# Fitting a nanobody to peptidyl-prolyl cis-trans isomerase C

How can a protein loop cover oily side chains without stranding nearby polar groups away from water? This site on peptidyl-prolyl cis-trans isomerase C poses that problem, mixing leucine, methionine and phenylalanine with histidine, glutamine and charged residues.

Target sequence: MARATARHILVSTEAKCNELKAAIEGGADFAEVAKENSSCPSSRQGGDLGSFGPGQMVKEFDTVVFSAPINVVQGPVKTQFGYHLLEVTSRQD

Starting nanobody: QVQLQESGGGLVQPGGSLRLSCAASGFTFSNYAMSWVRQAPGEGREWVSGISGRGGRTDYADSVKGRFTIARDNVKNTLYLLMDSLKSDDTAVYYCAKALARSDNFYEPALGSWGQGTQVTVSS

Predicted starting complex, target first:
């Protein structure tokens, strides 16, 4: 069964999400950006979502997690909670 | 099919208390983490609190920590939110949410099924 680990940042607007994405692409540390900006309680652990398989997260996350390059920030990903940045930290297919 | 039915909302003065309930059916309740999520007028959904399937792990948004208590009764298949010291900022529709999978993850990306919501209004 496919498994992945990932981390994320949740913000309320697409503009803020794009701003943070650019900061991370420019060298800002993802975990620190998450601690400072993410509204999800996972922010306390740098946005860490732990290990999961297909179907354990919302569909928008599954699409990204099981196709994106490892350690490359993705997003914005829109969910009913807002806009997410998402980064796969490991994957086993 | 999964059904979640919230109740216990109402109009309350600042400093007051309410207990919200969520009756769950259509799934094995104790296998799934559950959360409360709220939505104020004109705002997105805000995660409030979560509880693991067996009830041993809980967490709260900083905005409600110390004032709200999440609990569950796995015999009655009911989730609760005990709200004390209510403020006007707590005015919202409160939703019961079920984790998508059998895991103890109860944060936003892991939540799927939702109830219809119950209105809480805090006004002087």

All structures and binding changes here are computed predictions, not measurements. Numbering runs sequentially along each chain, not by an antibody scheme. Each step modifies the parent, the best design so far, which changes only where stated.

## CDR3 and the surface around target Met57

The first step is p.Leu111Asp, at a CDR3 leucine that grazes target Val58 and Phe81. True or false: this favors binding relative to the parent. False; it is predicted to disfavor binding. No reliable pose emerges, but a carboxylate plausibly suits these nonpolar neighbors poorly.

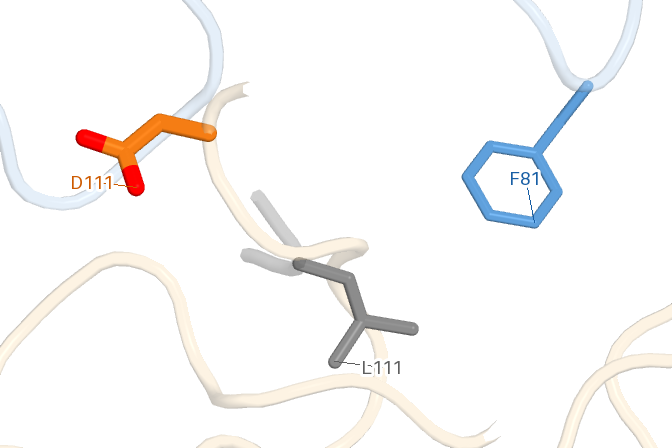
Here p.Leu111Asp is overlaid on the parent's pose near target Phe81, with the old side chain gray, the new orange and the target blue. Each close-up shows one of several predicted models, with close polar atoms joined by dashes; the description keeps to bonds found in a majority of the models.

Binder Asn105 only brushes target Leu49 and Met57. Would the p.Asn105Tyr variant outcompete the parent? Yes, the model suggests it would, and it becomes the parent. Tyrosine rests against both residues, probably because its ring offers more reach and nonpolar surface.

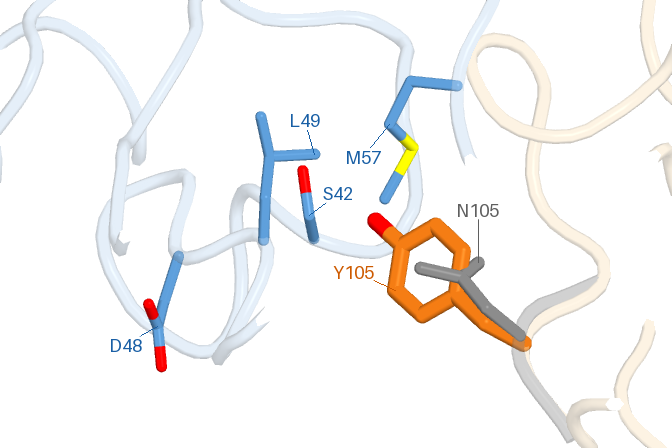
The p.Asn105Tyr replacement appears beside target Ser42, Asp48, Leu49 and Met57.

Binder Leu100 lies against target Gln56, Met57 and Val58. Would p.Leu100Trp be a step backward? Yes, predicted binding worsens. Tryptophan meets the same residues, so the contacts alone do not explain the loss; its rigid bulk may fit less comfortably.

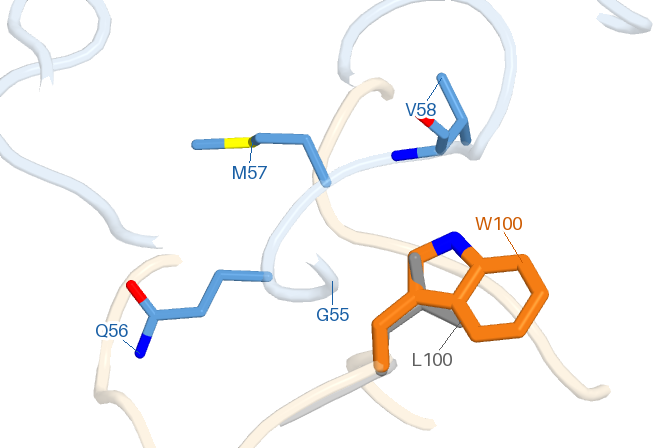
Target Gly55 through Val58 accompany p.Leu100Trp.

Binder Ala101 touches target Gln56. Is p.Ala101Glu tolerated without loss of affinity? No, predicted affinity falls, although glutamate also reaches target Gly55 and binder Trp114 gains a hydrogen bond to target Gln80. Partly withdrawing a charge from water may cost more than these contacts repay.

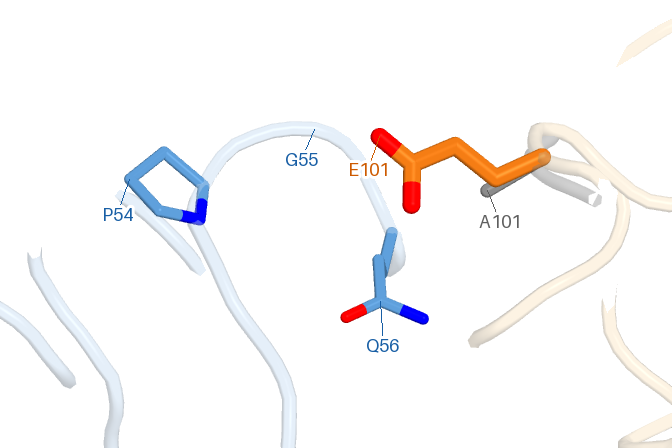
The p.Ala101Glu replacement is drawn with target Pro54, Gly55 and Gln56.

Next, p.Leu100Val/p.Ala101Arg/p.Leu111Phe alters two residues along target Gln56 to Val58 and one grazing Val58 and Phe81. True or false: the combination favors binding. False; modelled binding is far weaker. With no dependable pose and simultaneous changes, the cause remains unassigned.

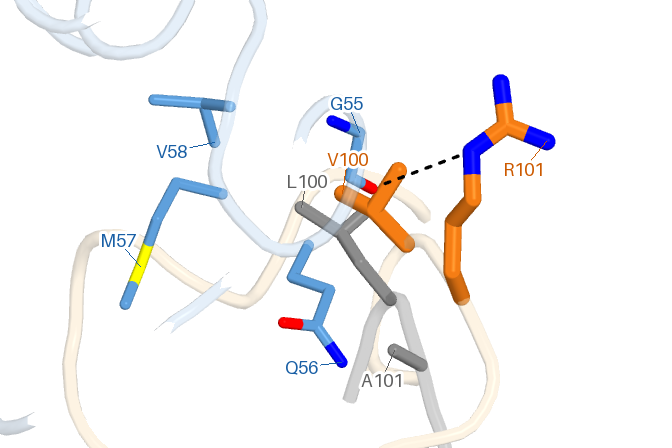
The p.Leu100Val/p.Ala101Arg pair appears with target Gly55 through Val58.

## The pocket at target His8 and Phe61, and its rim

Binder Pro109 sits against target His8, Leu49 and Phe61, and shares a backbone hydrogen bond with Val58. Would p.Pro109Leu outcompete the parent? Yes, it is predicted to, and it is carried forward. Leucine keeps those interactions and reaches target His84, probably filling the pocket more fully. The gain comes despite binder Tyr105 leaving target Leu49 and binder Trp114 leaving target Gln80.

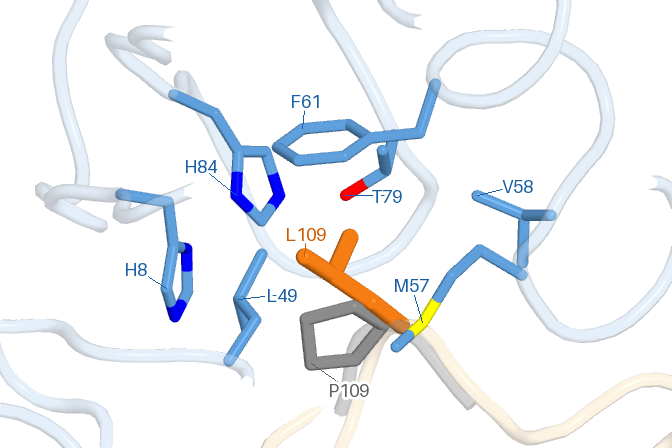
The p.Pro109Leu replacement appears among target His8, Leu49, Val58, Phe61 and His84.

Binder Arg102 makes no lasting contact with the target. Would p.Arg102Pro set the binder back? No, the prediction is more like standing still, so the parent stays. Proline makes no lasting contact either, and the loop apparently accepts its constrained backbone.

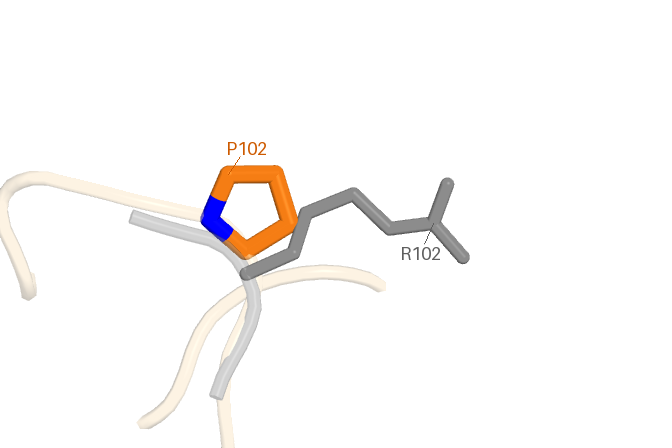
The p.Arg102Pro replacement is shown with no target residue near enough to draw.

In p.Glu108Asp/p.Leu109Val/p.Gly112Asp, the original glutamate touches target Leu10, Cys40 and Phe81, the leucine occupies the pocket, and the glycine has no regular partner. Is affinity preserved? No, computed affinity drops sharply, and the pose is uncertain. An underfilled pocket or the added charge could contribute.

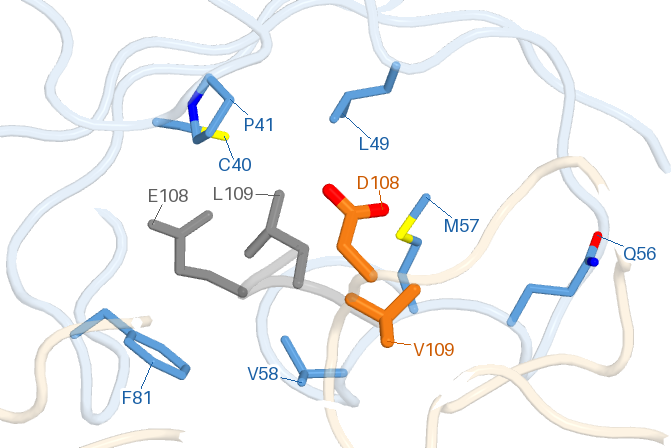
The p.Glu108Asp/p.Leu109Val pair is overlaid on the parent's pose near target Cys40, Leu49, Val58 and Phe81.

Now p.Arg102Pro/p.Ser103Leu/p.Glu108Asp changes the unengaged arginine, a serine skimming target Gln56, and that same glutamate. True or false: this favors binding. True; predicted binding improves greatly, and all three replacements enter the parent.

Binder Leu103 settles against target Phe52 and Gln56, while Asp108 retains only target Phe81. Binder Tyr105 regains target Leu49 and hydrogen-bonds to His8. New hydrophobic burial and a reseated loop could explain the gain, but this step credits no single replacement.

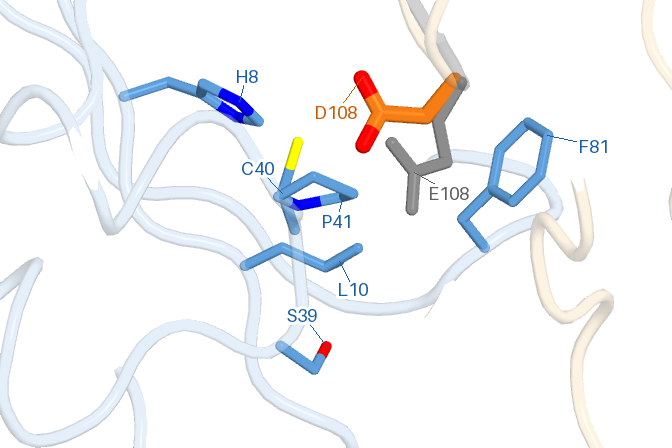
The p.Glu108Asp replacement appears with target His8, Leu10, Cys40 and Phe81.

## CDR3 from target Pro41 across the pocket

Binder Tyr107 covers target Cys40 and Pro41. Would p.Tyr107Gly outcompete the parent? No, it is expected to lose badly. Glycine scarcely reaches Pro41. Binder Tyr105 picks up target Pro41 and Ser42, and Leu109 picks up target Val58, but these apparently cannot offset the missing ring and a looser backbone.

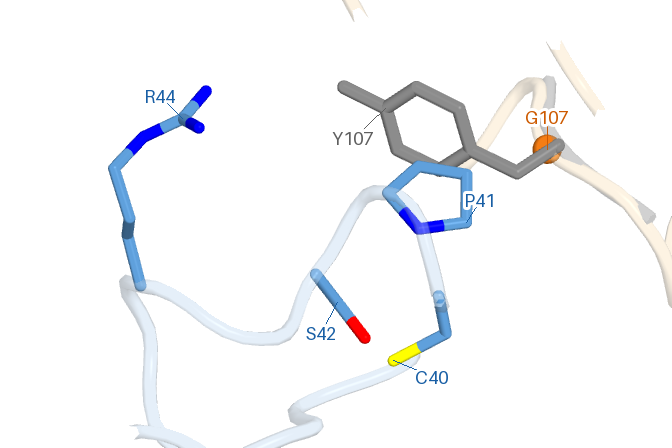
Target Cys40, Pro41, Ser42 and Arg44 accompany p.Tyr107Gly.

Binder Asp108 rests against target Phe81. Would p.Asp108Asn be a step backward? Yes, predicted binding worsens greatly, leaving no trustworthy pose. The side chains are similar in size, so charge or hydrogen-bonding pattern probably matters, though the phenylalanine contact does not reveal why.

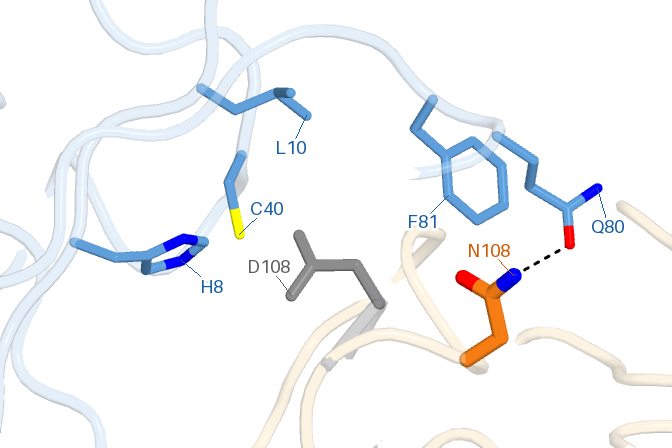
The p.Asp108Asn replacement is drawn with target His8, Leu10, Cys40, Gln80 and Phe81.

The p.Asp108Tyr/p.Leu109Phe/p.Leu111Val step changes that aspartate, the pocket leucine and the leucine brushing target Val58 and Phe81. Is it tolerated without loss of affinity? No, much predicted affinity is lost, and the binder cannot be reliably placed. Crowding by the rings and removal of the charge are both possible causes.

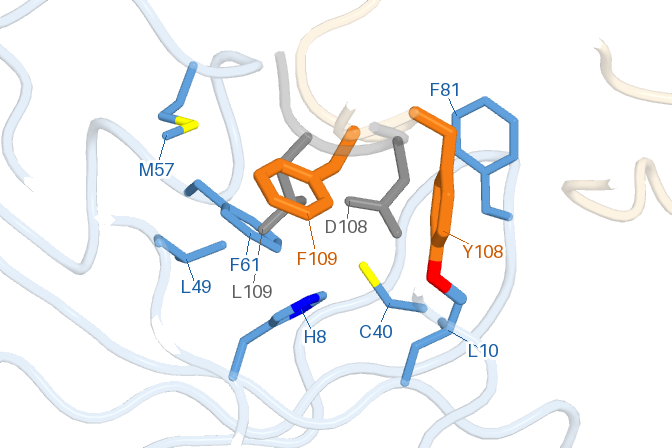
The p.Asp108Tyr/p.Leu109Phe pair appears among target His8, Leu10, Leu49, Phe61 and Phe81.

Binder Leu103 contacts target Phe52 and Gln56, Tyr105 contacts target His8, Leu49 and Met57, and Leu109 fills the pocket. True or false: p.Leu103Thr/p.Tyr105Asn/p.Leu109Val favors binding. False; the model strongly disfavors it and finds no convincing pose. Each replacement removes nonpolar surface, a plausible shared cost.

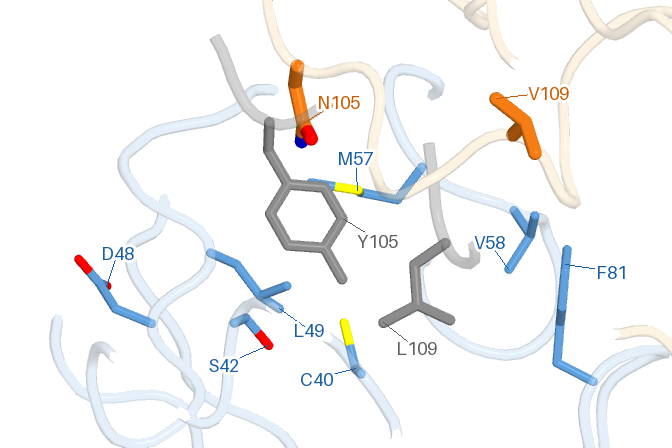
The p.Tyr105Asn/p.Leu109Val pair is overlaid on the parent's pose near target Ser42, Leu49, Met57 and Val58.

Starting from those same contacts, would p.Leu103Gly/p.Tyr105Asn/p.Leu109Pro outcompete the parent? No, it is predicted to trail far behind, again without a settled pose. Restoring two starting residues while deleting the side chain at 103 probably strips away much of the loop's packing.

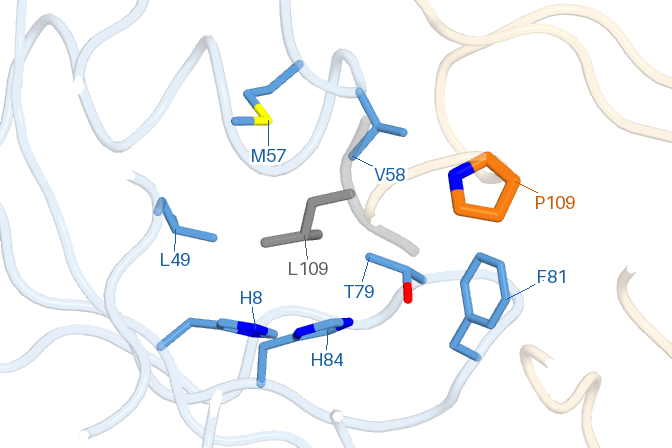
The p.Leu109Pro replacement is overlaid on the parent's pose near target His8, Leu49, Val58 and His84.

## CDR2 and target Arg44

Binder Asp59, in CDR2, forms a salt bridge with target Arg44. Would p.Asp59Arg be a setback? Yes, modelled binding becomes much worse. The pose is unresolved, but exchanging an attractive pair for two positive charges is the likely reason, especially with binder Lys65 already nearby.

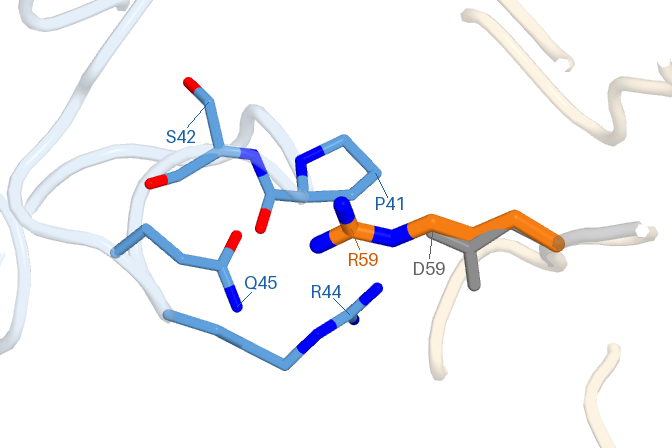
The p.Asp59Arg replacement is overlaid on the parent's pose beside target Pro41, Ser42, Arg44 and Gln45.

## CDR3 against target Phe52, Leu49 and Phe61

Binder Leu103 leans on target Phe52 and Gln56. Is p.Leu103Gly alone tolerated without loss of affinity? No, predicted affinity falls steeply. Glycine holds no stable contact, binder Tyr105 loses its hydrogen bond to target His8, and binder Tyr107 leaves target Cys40. The leucine may therefore both bury surface and position the loop.

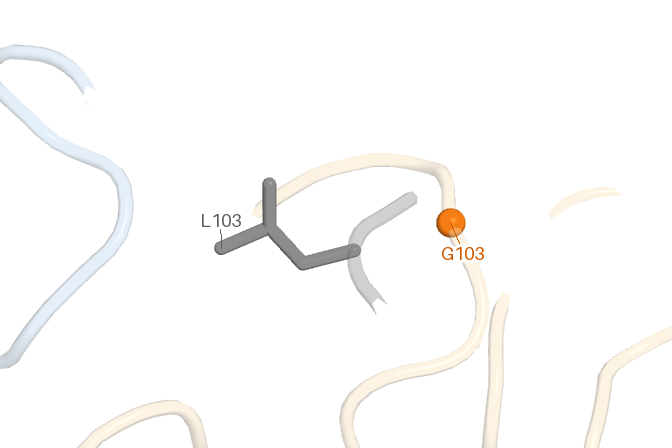
For p.Leu103Gly, the parent is overlaid on the variant's pose, with no target residue near enough to draw.

Binder Tyr105 hydrogen-bonds to target His8 and lies against Leu49 and Met57. True or false: p.Tyr105Trp favors binding. False; expected binding is far weaker, with no credible pose. Tryptophan is bulkier and lacks the hydroxyl, so being aromatic is apparently not enough.

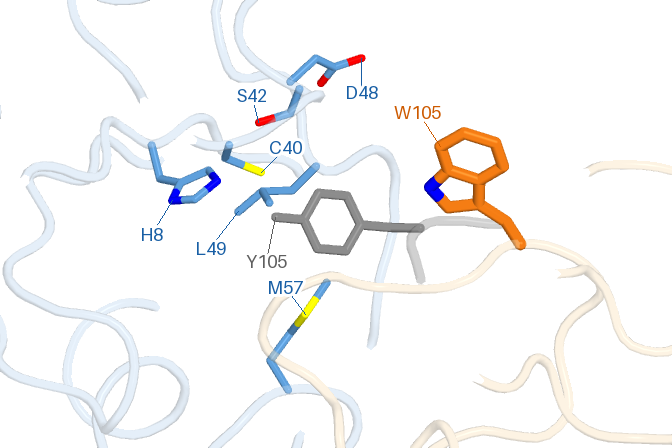
The p.Tyr105Trp replacement is overlaid on the parent's pose near target His8, Asp48, Leu49 and Met57.

Binder Leu109 touches target His8, Leu49, Phe61 and His84. Would p.Leu109Ile be a step backward? Yes, computed binding worsens. Isoleucine keeps the backbone hydrogen bond to target Val58 but trades both histidine contacts for Met57 and Val58. Branching nearer the backbone probably directs the same volume less usefully.

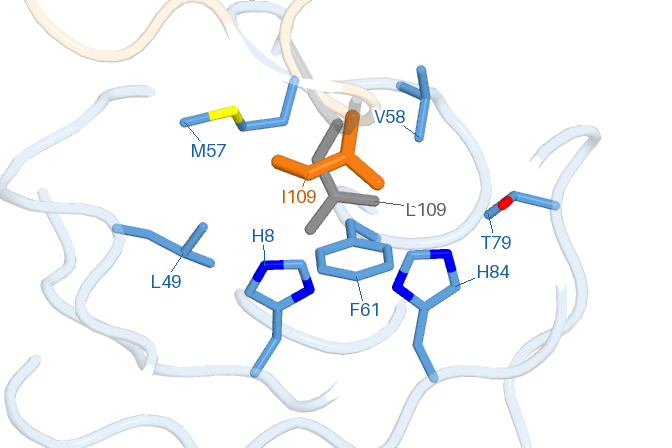
Target His8, Leu49, Met57, Val58, Phe61 and His84 accompany p.Leu109Ile.

The p.Leu100Ile/p.Leu103Gly/p.Leu109Val step replaces the leucines along target Gln56 to Val58, beside Phe52 and in the pocket. Would the binder lose ground? Yes, a great deal of predicted affinity. Binder Ile100 keeps its partners, but Gly103 disengages and Val109 retains only target Val58 and Phe61. Binder Tyr105 also loses its hydrogen bond. Glycine at 103 is costly alone, so it may explain much of this.

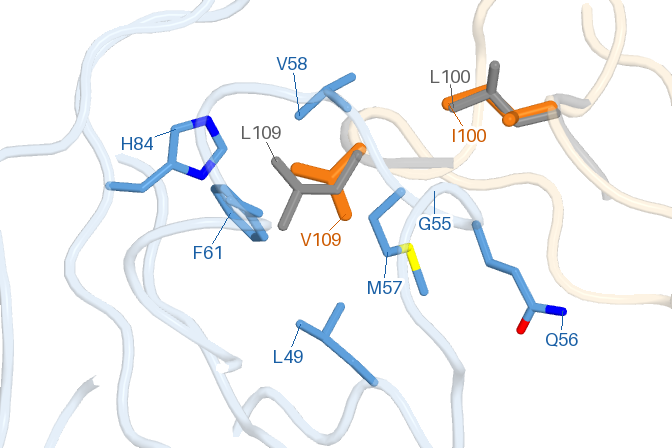
The p.Leu100Ile/p.Leu109Val pair appears with target Gln56, Met57, Val58, Phe61 and His84.

## What this target wants from a binder

The best design comes from the ninth step and carries p.Arg102Pro/p.Ser103Leu/p.Asn105Tyr/p.Glu108Asp/p.Pro109Leu. Its interface is modelled with confidence, and its predicted binding is far better than that of the starting nanobody.

Its sequence: QVQLQESGGGLVQPGGSLRLSCAASGFTFSNYAMSWVRQAPGEGREWVSGISGRGGRTDYADSVKGRFTIARDNVKNTLYLLMDSLKSDDTAVYYCAKALAPLDYFYDLALGSWGQGTQVTVSS

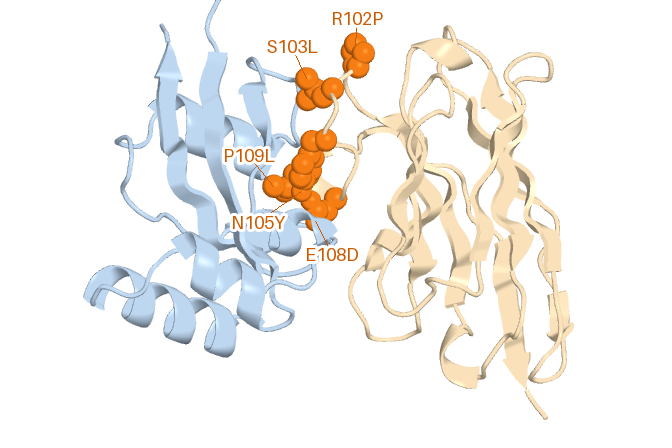
The whole complex shows the target in pale blue and the binder in pale orange, with side chains changed from the start as orange spheres.

The predictions favor a CDR3 with closely fitted hydrophobic side chains: leucine at 109 in the pocket, leucine at 103 on target Phe52, and leucine at 100 along target Gln56 to Val58. They favor tyrosine at 105, combining packing with a hydrogen bond to target His8, and at 107, covering target Cys40 and Pro41. Aspartate is preferred to arginine at 59, opposite target Arg44, and to asparagine at 108. Position 102 accepts arginine or proline. Binder framework residues Val37, Arg45 and Trp114 meet target Phe81, though their importance is untested.

The predictions discourage glycine at 103 or 107, tryptophan at 100 or 105, branching near the backbone at 109, and acidic side chains at 101 or 111. At this site they favor the fitting shape and charge over added bulk or extra contacts.